Designing a minibinder against FapA

The target is FapA, the FruA-associating protein of Myxococcaceae, or possibly one domain of it.

Target sequence: MNAQTEQAPHYEELSSADYAALEVWDPTQVVITPRMAARLWLQTSLRLTRAQKELHDAIFANDASEEAKDRYAEARAELDSAEAWALHVARNIPRHR

Starting design, a 77-residue minibinder: MDEEEYRRAIISFLLLILKLMIESIKVGDRESFIRHYKLFLEMFKELEGDLSKEEIKEIIKLFIEVMKEYIKKEEEN

In silico complex, binder last:
């Protein structure tokens, strides 16, 4: 278990409805508050951290088997998805400047 | 208040990308480093308007240090 840095305030997790809204977040229909945006960034950070951790675990555990290749591919896909989501969030967060 | 929390979250996220780049260097995961590098550039472009000059300057300094480390690692191989 990687508990070294998990003291951050992740306790205020988004609800299932929040996740669903953010999955299909359309900034022309819904504008999130700065508080909700901060929570979204925290969740996005955790997703990226977990995705890279799993990817590096898959790299270290690689014994050249088909299972290891599948694990690596799945981890890479999740990291790519987490990055794409982060970019989507950044482009659609309202800006005040 | 909420604006300060938002700015802190943005800064923490940009620093997280830099950390992930460093970790990618350490394990030799060149593909992830390159992807995080591209992600950092896009995220910084989108988010720098929300940051102070001092914050921008510090983040750029850290990014340059990470890129120097990567180039150094590549030259060793």

The site is mostly helical. It runs from a largely nonpolar patch around the target's W41 and A90, past Q52 and H56, to F60, with the charged R76, D80, E83 and R91 alongside. The binder covers it with two helices and their connecting loop. Every structure and binding outcome here is computed, and none is measured. Each round changes the best binder design so far and is compared with it.

1. Is E to D at position 5 likely to hurt the interaction? No, the prediction stays about the same. On the binder's first helix, E5 rests against the target's A38, while the shorter D only grazes it. That contact seems to matter little, and the starting design stays.

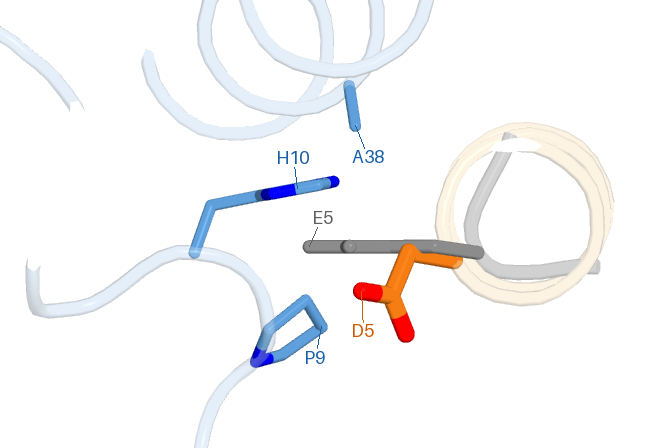
E to D at position 5 near the target's P9, H10 and A38, with the old side chain gray, the new one orange and target residues blue. Throughout, dashed lines are the polar contacts of just the one model drawn; the text counts only contacts that most of the models share.

2. With E to A at position 3, L to F at 16 and S to D at 24, is the binder a weaker or stronger partner? Far weaker, the prediction says. Position 3 loses its hydrogen bond to the target's H96, while F16 adds contact with the target's T49 and D24 bonds to its H56. The binder's H36 also lets go of the target's Q52 and L79. No single change can be blamed, and all are dropped.

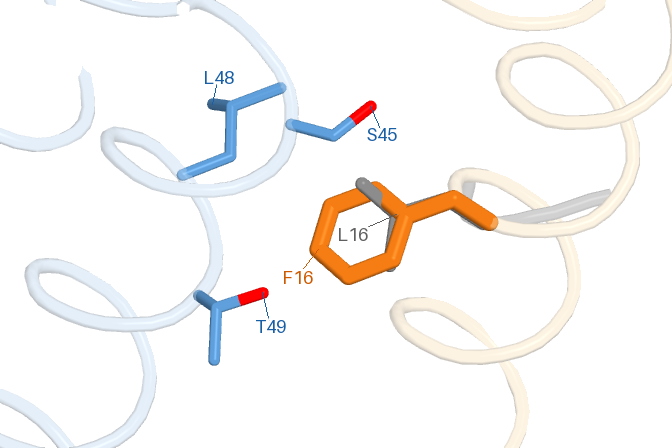
L to F at position 16, with the target's S45, L48 and T49.

3. Consider A to V at position 9, E to Q at 23 and D to L at 29. Do they raise, lower or preserve binding? They lower predicted binding. Position 9 shifts from the target's A38 to W41, and position 23 stays marginal. In the loop, L29 lies against the target's H56, I59 and F60 but gives up the hydrogen bond to H56 and the salt bridge to R76. That trade may be costly, though it is not isolated. The set is discarded.

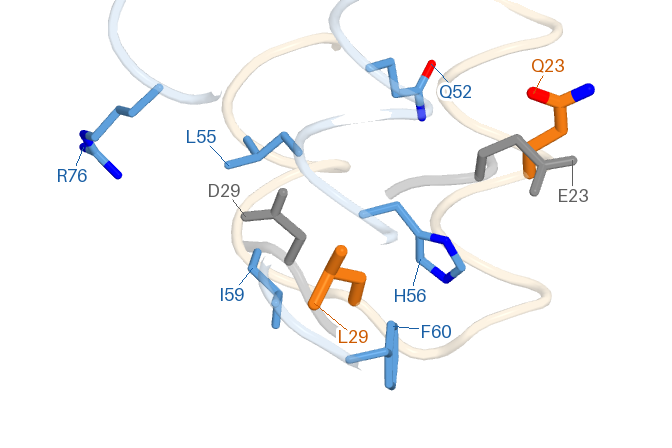
D to L at position 29 and E to Q at 23, with the target's Q52, H56, I59, F60 and R76.

4. Are S to E at position 32, E to Q at 42 and L to V at 47 likely to do harm? Yes, the predicted result is far worse. These second-helix positions previously supplied a hydrogen bond to the target's R76, a salt bridge to R91 and contact with W41, respectively. The variant cannot be placed reliably, so there are no new contacts to interpret, and it is dropped.

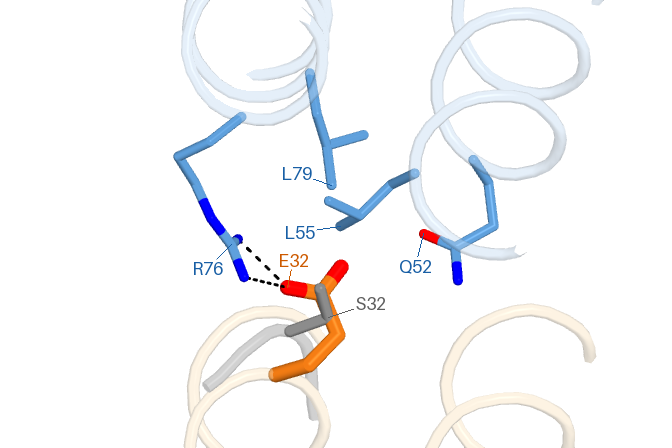
S to E at position 32, with the target's Q52, L55, R76 and L79.

5. Does S to D at position 32, alone, make a weaker or stronger partner? Much weaker, by prediction. The hydrogen bond to the target's R76 becomes a salt bridge, but the binder's V27 and D29 lose the target's H56, and a backbone hydrogen bond between binder L20 and target Q52 disappears. Another acid near the binder's D29 and E31 may unsettle this region. S32 stays.

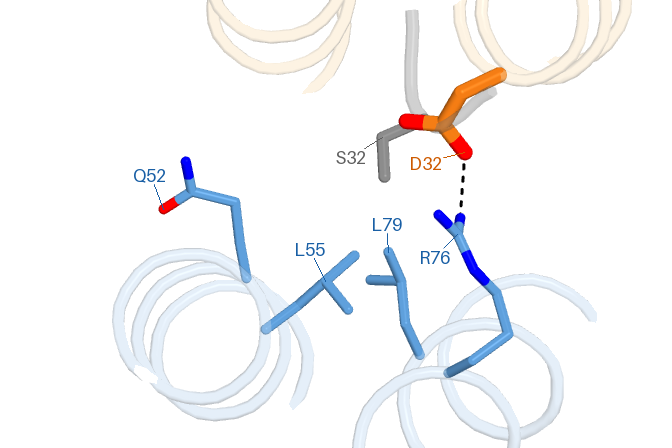
S to D at position 32, with the target's Q52, L55, R76 and L79.

6. Take E to R at position 3. Does binding rise, fall or hold? It is predicted to hold. E3 hydrogen-bonds to the target's H96, and R bonds to that residue's backbone. Charge seems unimportant at this end of the helix, and the change is not kept.

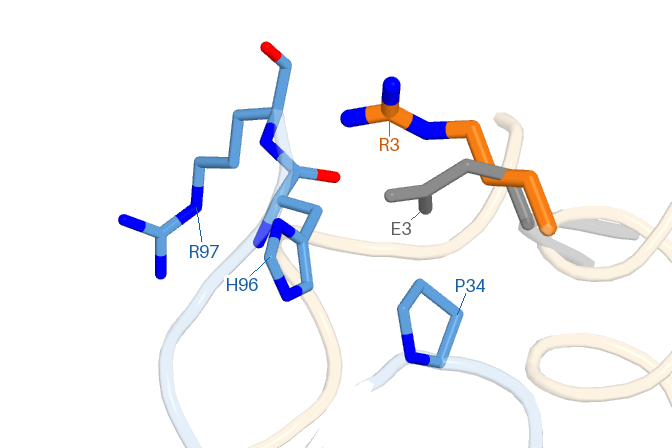
E to R at position 3, with the target's P34, H96 and R97.

7. Would Y to A at position 6 hurt the interaction? No, it is predicted to help. The ring lies against the target's A37, W41 and I93, whereas A only brushes P34, A38 and W41. The binder's D50 gains the target's R95, while its A9 and L16 lose some contact. The contacts do not explain the gain, though the ring may have been crowding the helix. This becomes the best design so far.

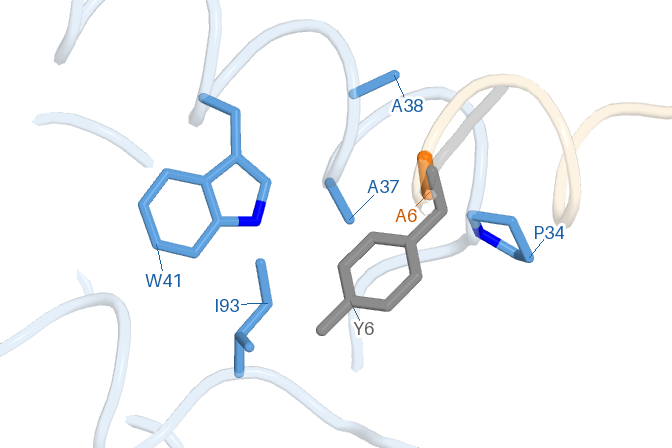
Y to A at position 6, with the target's P34, A37, A38, W41 and I93.

8. Is the variant with V to K at position 27 weaker or stronger? Far weaker, in the model. Near the end of the first helix, V27 sits against the target's H56 and F60, but K keeps only H56. The binder's R35 gains a salt bridge to the target's E83, yet D29 loses its bonds to the target's H56 and R76, and L20 its backbone bond to Q52. A long, charged side chain probably suits this aromatic patch poorly. V27 stays.

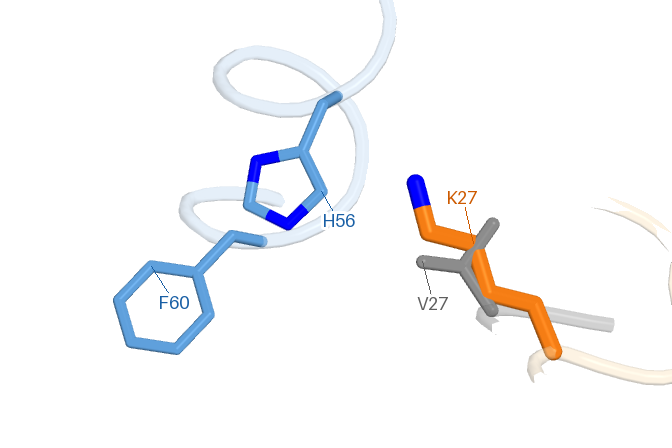
V to K at position 27, with the target's H56 and F60.

9. Consider S to N at position 24. Does it raise, lower or preserve binding? It raises predicted binding. S hardly reaches the target's Q52 and H56, while N hydrogen-bonds to both. The longer amide, able to donate and accept hydrogen bonds, seems to fit the gap. N24 joins A6 in the best design so far.

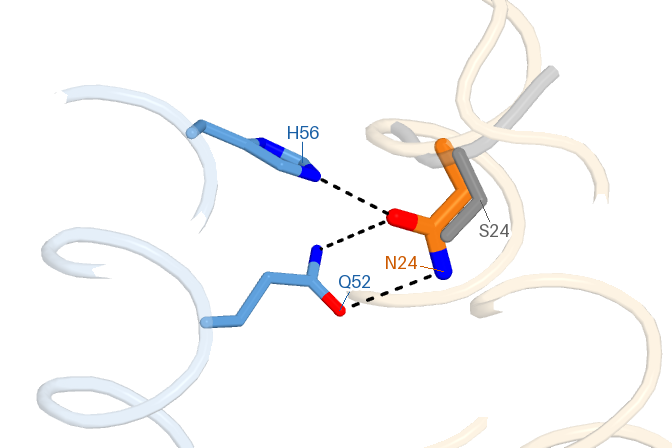
S to N at position 24, with the target's Q52 and H56.

10. Are E to A at position 5, H to L at 36 and M to V at 43 likely to hurt? No, together they are expected to help. A5 only skims the target's A38, L36 gives up hydrogen bonds to its Q52 and E83, and V43 keeps A90 while leaving W41, A86 and L87. The binder's D29 loses the target's H56, but its R35 gains contact and a salt bridge with E83. Perhaps the helices seat better with less bulk between the partners. All three changes carry forward, with no way to divide the credit.

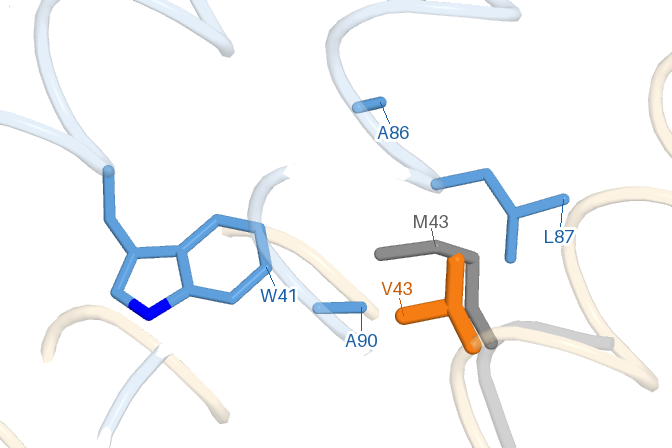
M to V at position 43, with the target's W41, A86, L87 and A90.

11. Does L to I at position 36 give a weaker or stronger partner? Neither, by prediction. L lightly touches the target's L48, Q52 and E83, and I only E83. With so little contact, either nonpolar shape seems adequate. L36 remains.

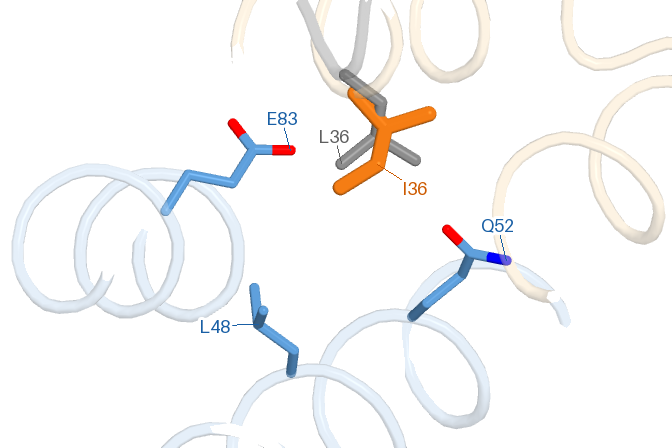
L to I at position 36, with the target's L48, Q52 and E83.

12. What does D to E at position 29 do to binding? It preserves it, in the model. Both acids form a salt bridge with the target's R76, and E also reaches I59. The shared charge probably matters more than the length, and D29 stays.

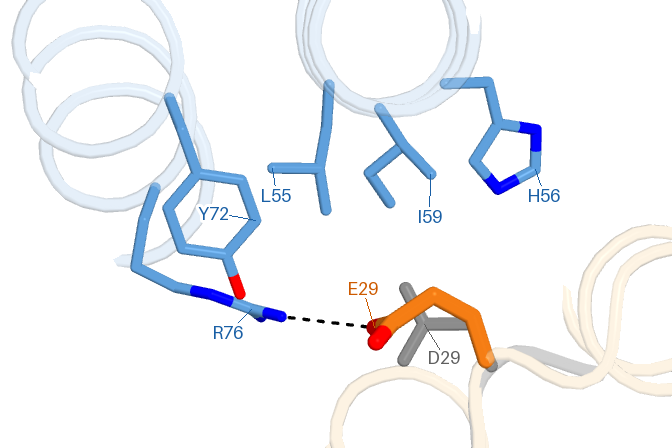
D to E at position 29, with the target's H56, I59 and R76.

13. Is S to H at position 32 likely to harm the interaction? Yes, the prediction worsens. H meets the target's Q52 and L79 and hydrogen-bonds to E83, but the bond to R76 is gone, and the binder's R35 no longer rests on E83. With round 5, this suggests that the spot prefers a small, neutral partner for R76. S32 is retained.

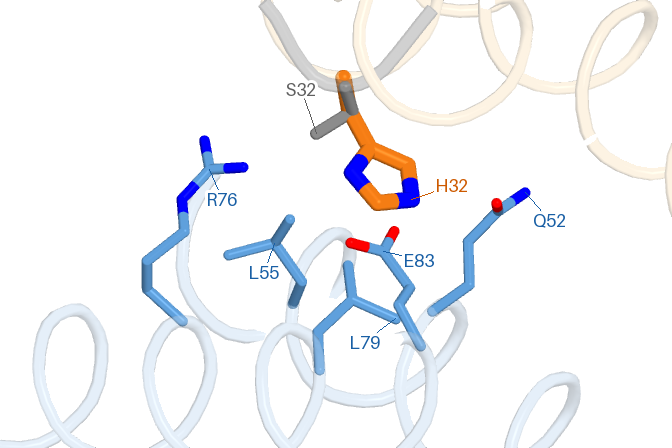
S to H at position 32, with the target's Q52, R76, L79 and E83.

14. With S to Y at position 32, R to Y at 35 and E to W at 46, is the binder weaker or stronger? Far weaker, as computed. The old residues bond to the target's R76, to D80 and E83, and to R91 and R95, respectively. Aromatic rings cannot replace the salt bridges, which may be why the model finds no dependable placement. None is kept.

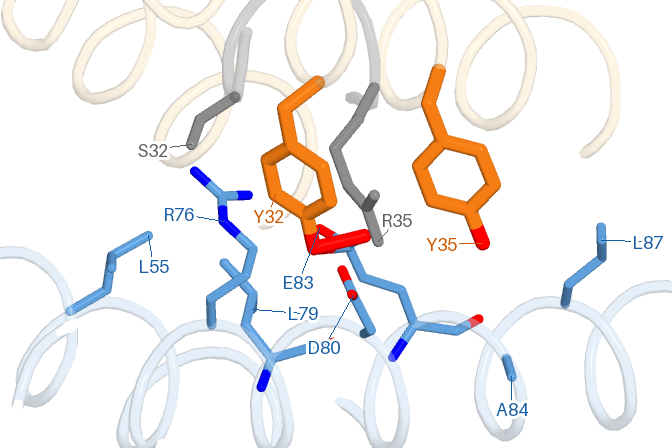
R to Y at position 35 and S to Y at 32, with the target's R76, L79, D80 and E83.

15. Consider D to W at position 2, E to Q at 23 and D to W at 50. Does binding rise, fall or hold? It is predicted to fall. The rings meet the same target residues as the acids did, P34 and R35 for position 2 and R95 for position 50, while Q23 loses its faint contact. The binder's A9 leaves the target's W41, and L20 loses its backbone bond to Q52. The cause is unresolved, and the set is dropped.

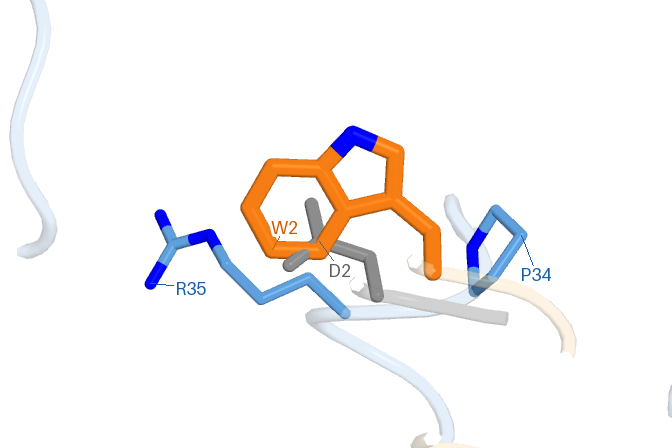
D to W at position 2, with the target's P34 and R35.

16. Would N to L at position 24, S to I at 32 and L to F at 47 hurt? Yes, severely, according to the prediction, and no trustworthy complex emerges. Nonpolar side chains cannot make the hydrogen bonds that N24 and S32 offered the target's Q52, H56 and R76, and F may crowd the place L47 held against its W41 and A90. Any of these could contribute, and none carries forward.

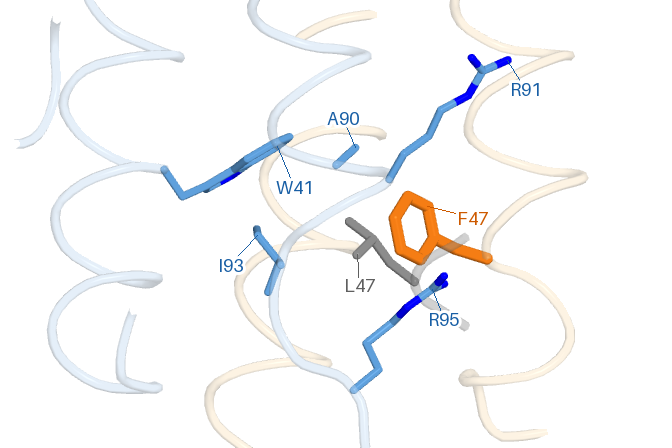
L to F at position 47, with the target's W41, A90, R91, I93 and R95.

17. Is the variant with D to Q at position 50 weaker or stronger? Neither, the model suggests. Both residues lie against the target's R95, although the binder's E46 loses its salt bridge to that arginine. This edge seems tolerant, and D50 stays.

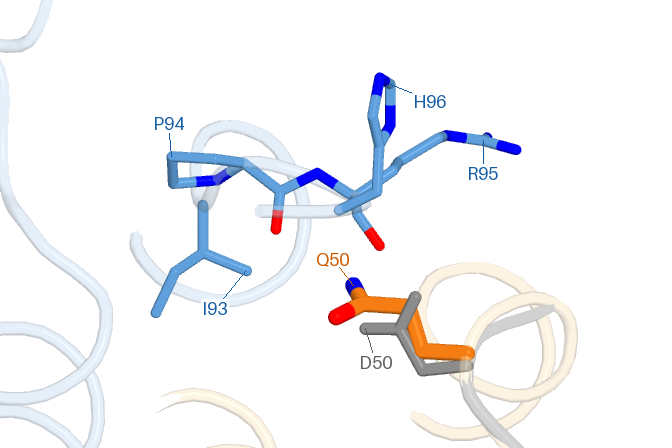
D to Q at position 50, with the target's I93, P94, R95 and H96.

18. Take E to V at position 3, E to D at 23 and L to H at 39. Do they raise, lower or preserve binding? They lower predicted binding sharply, leaving the complex uncertain. E3 had touched the target's P34, E23 had grazed Q52 and H56, and L39 had nestled against E83, A86 and L87. A polar ring may suit that last, largely nonpolar spot badly, but it is not tested alone. The changes are dropped.

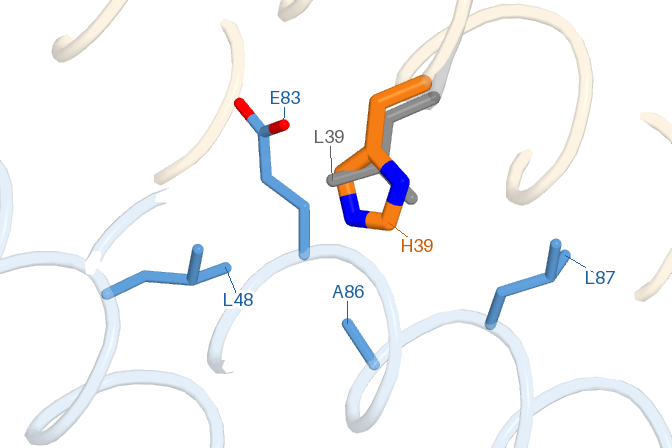
L to H at position 39, with the target's L48, E83, A86 and L87.

The best design overall comes from round 10 and carries A5, A6, N24, L36 and V43. Its predicted binding is far better than the start's, and its interface is modelled with confidence.

Final design: MDEEAARRAIISFLLLILKLMIENIKVGDRESFIRLYKLFLEVFKELEGDLSKEEIKEIIKLFIEVMKEYIKKEEEN

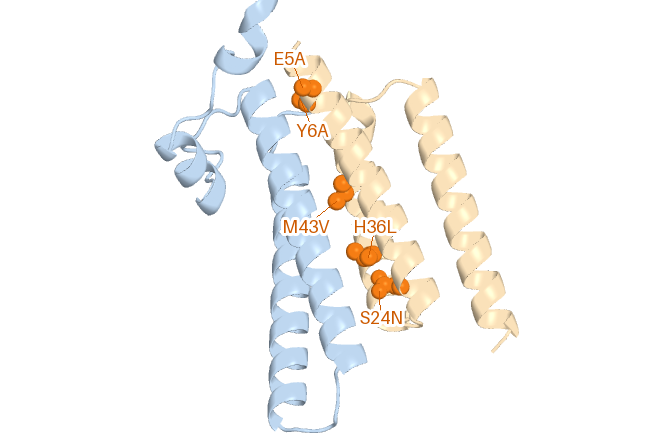
The whole final complex, with the target pale blue, the binder pale orange and side chains that differ from the start as orange spheres.

So what does this target want? The predictions favor a nonpolar core of binder residues F13, L20, L39 and L47 against the target's W41, L48, A86, L87 and A90, though this rests on contacts more than on isolated changes. They favor a small residue at binder position 6, a compact nonpolar one at 27 beside the target's F60, and, as a package, A5, L36 and V43.

Around that core, they favor an amide at binder position 24 for the target's Q52 and H56, and an acid at 29 and serine at 32 for its R76. The final model also pairs the binder's R35 with the target's D80 and E83, and its E42 and E46 with R91. Binder positions 3, 5 and 50 appear more forgiving. The predictions argue against lysine at 27, acid or bulk at 32, and replacing several polar contacts at once with large nonpolar side chains.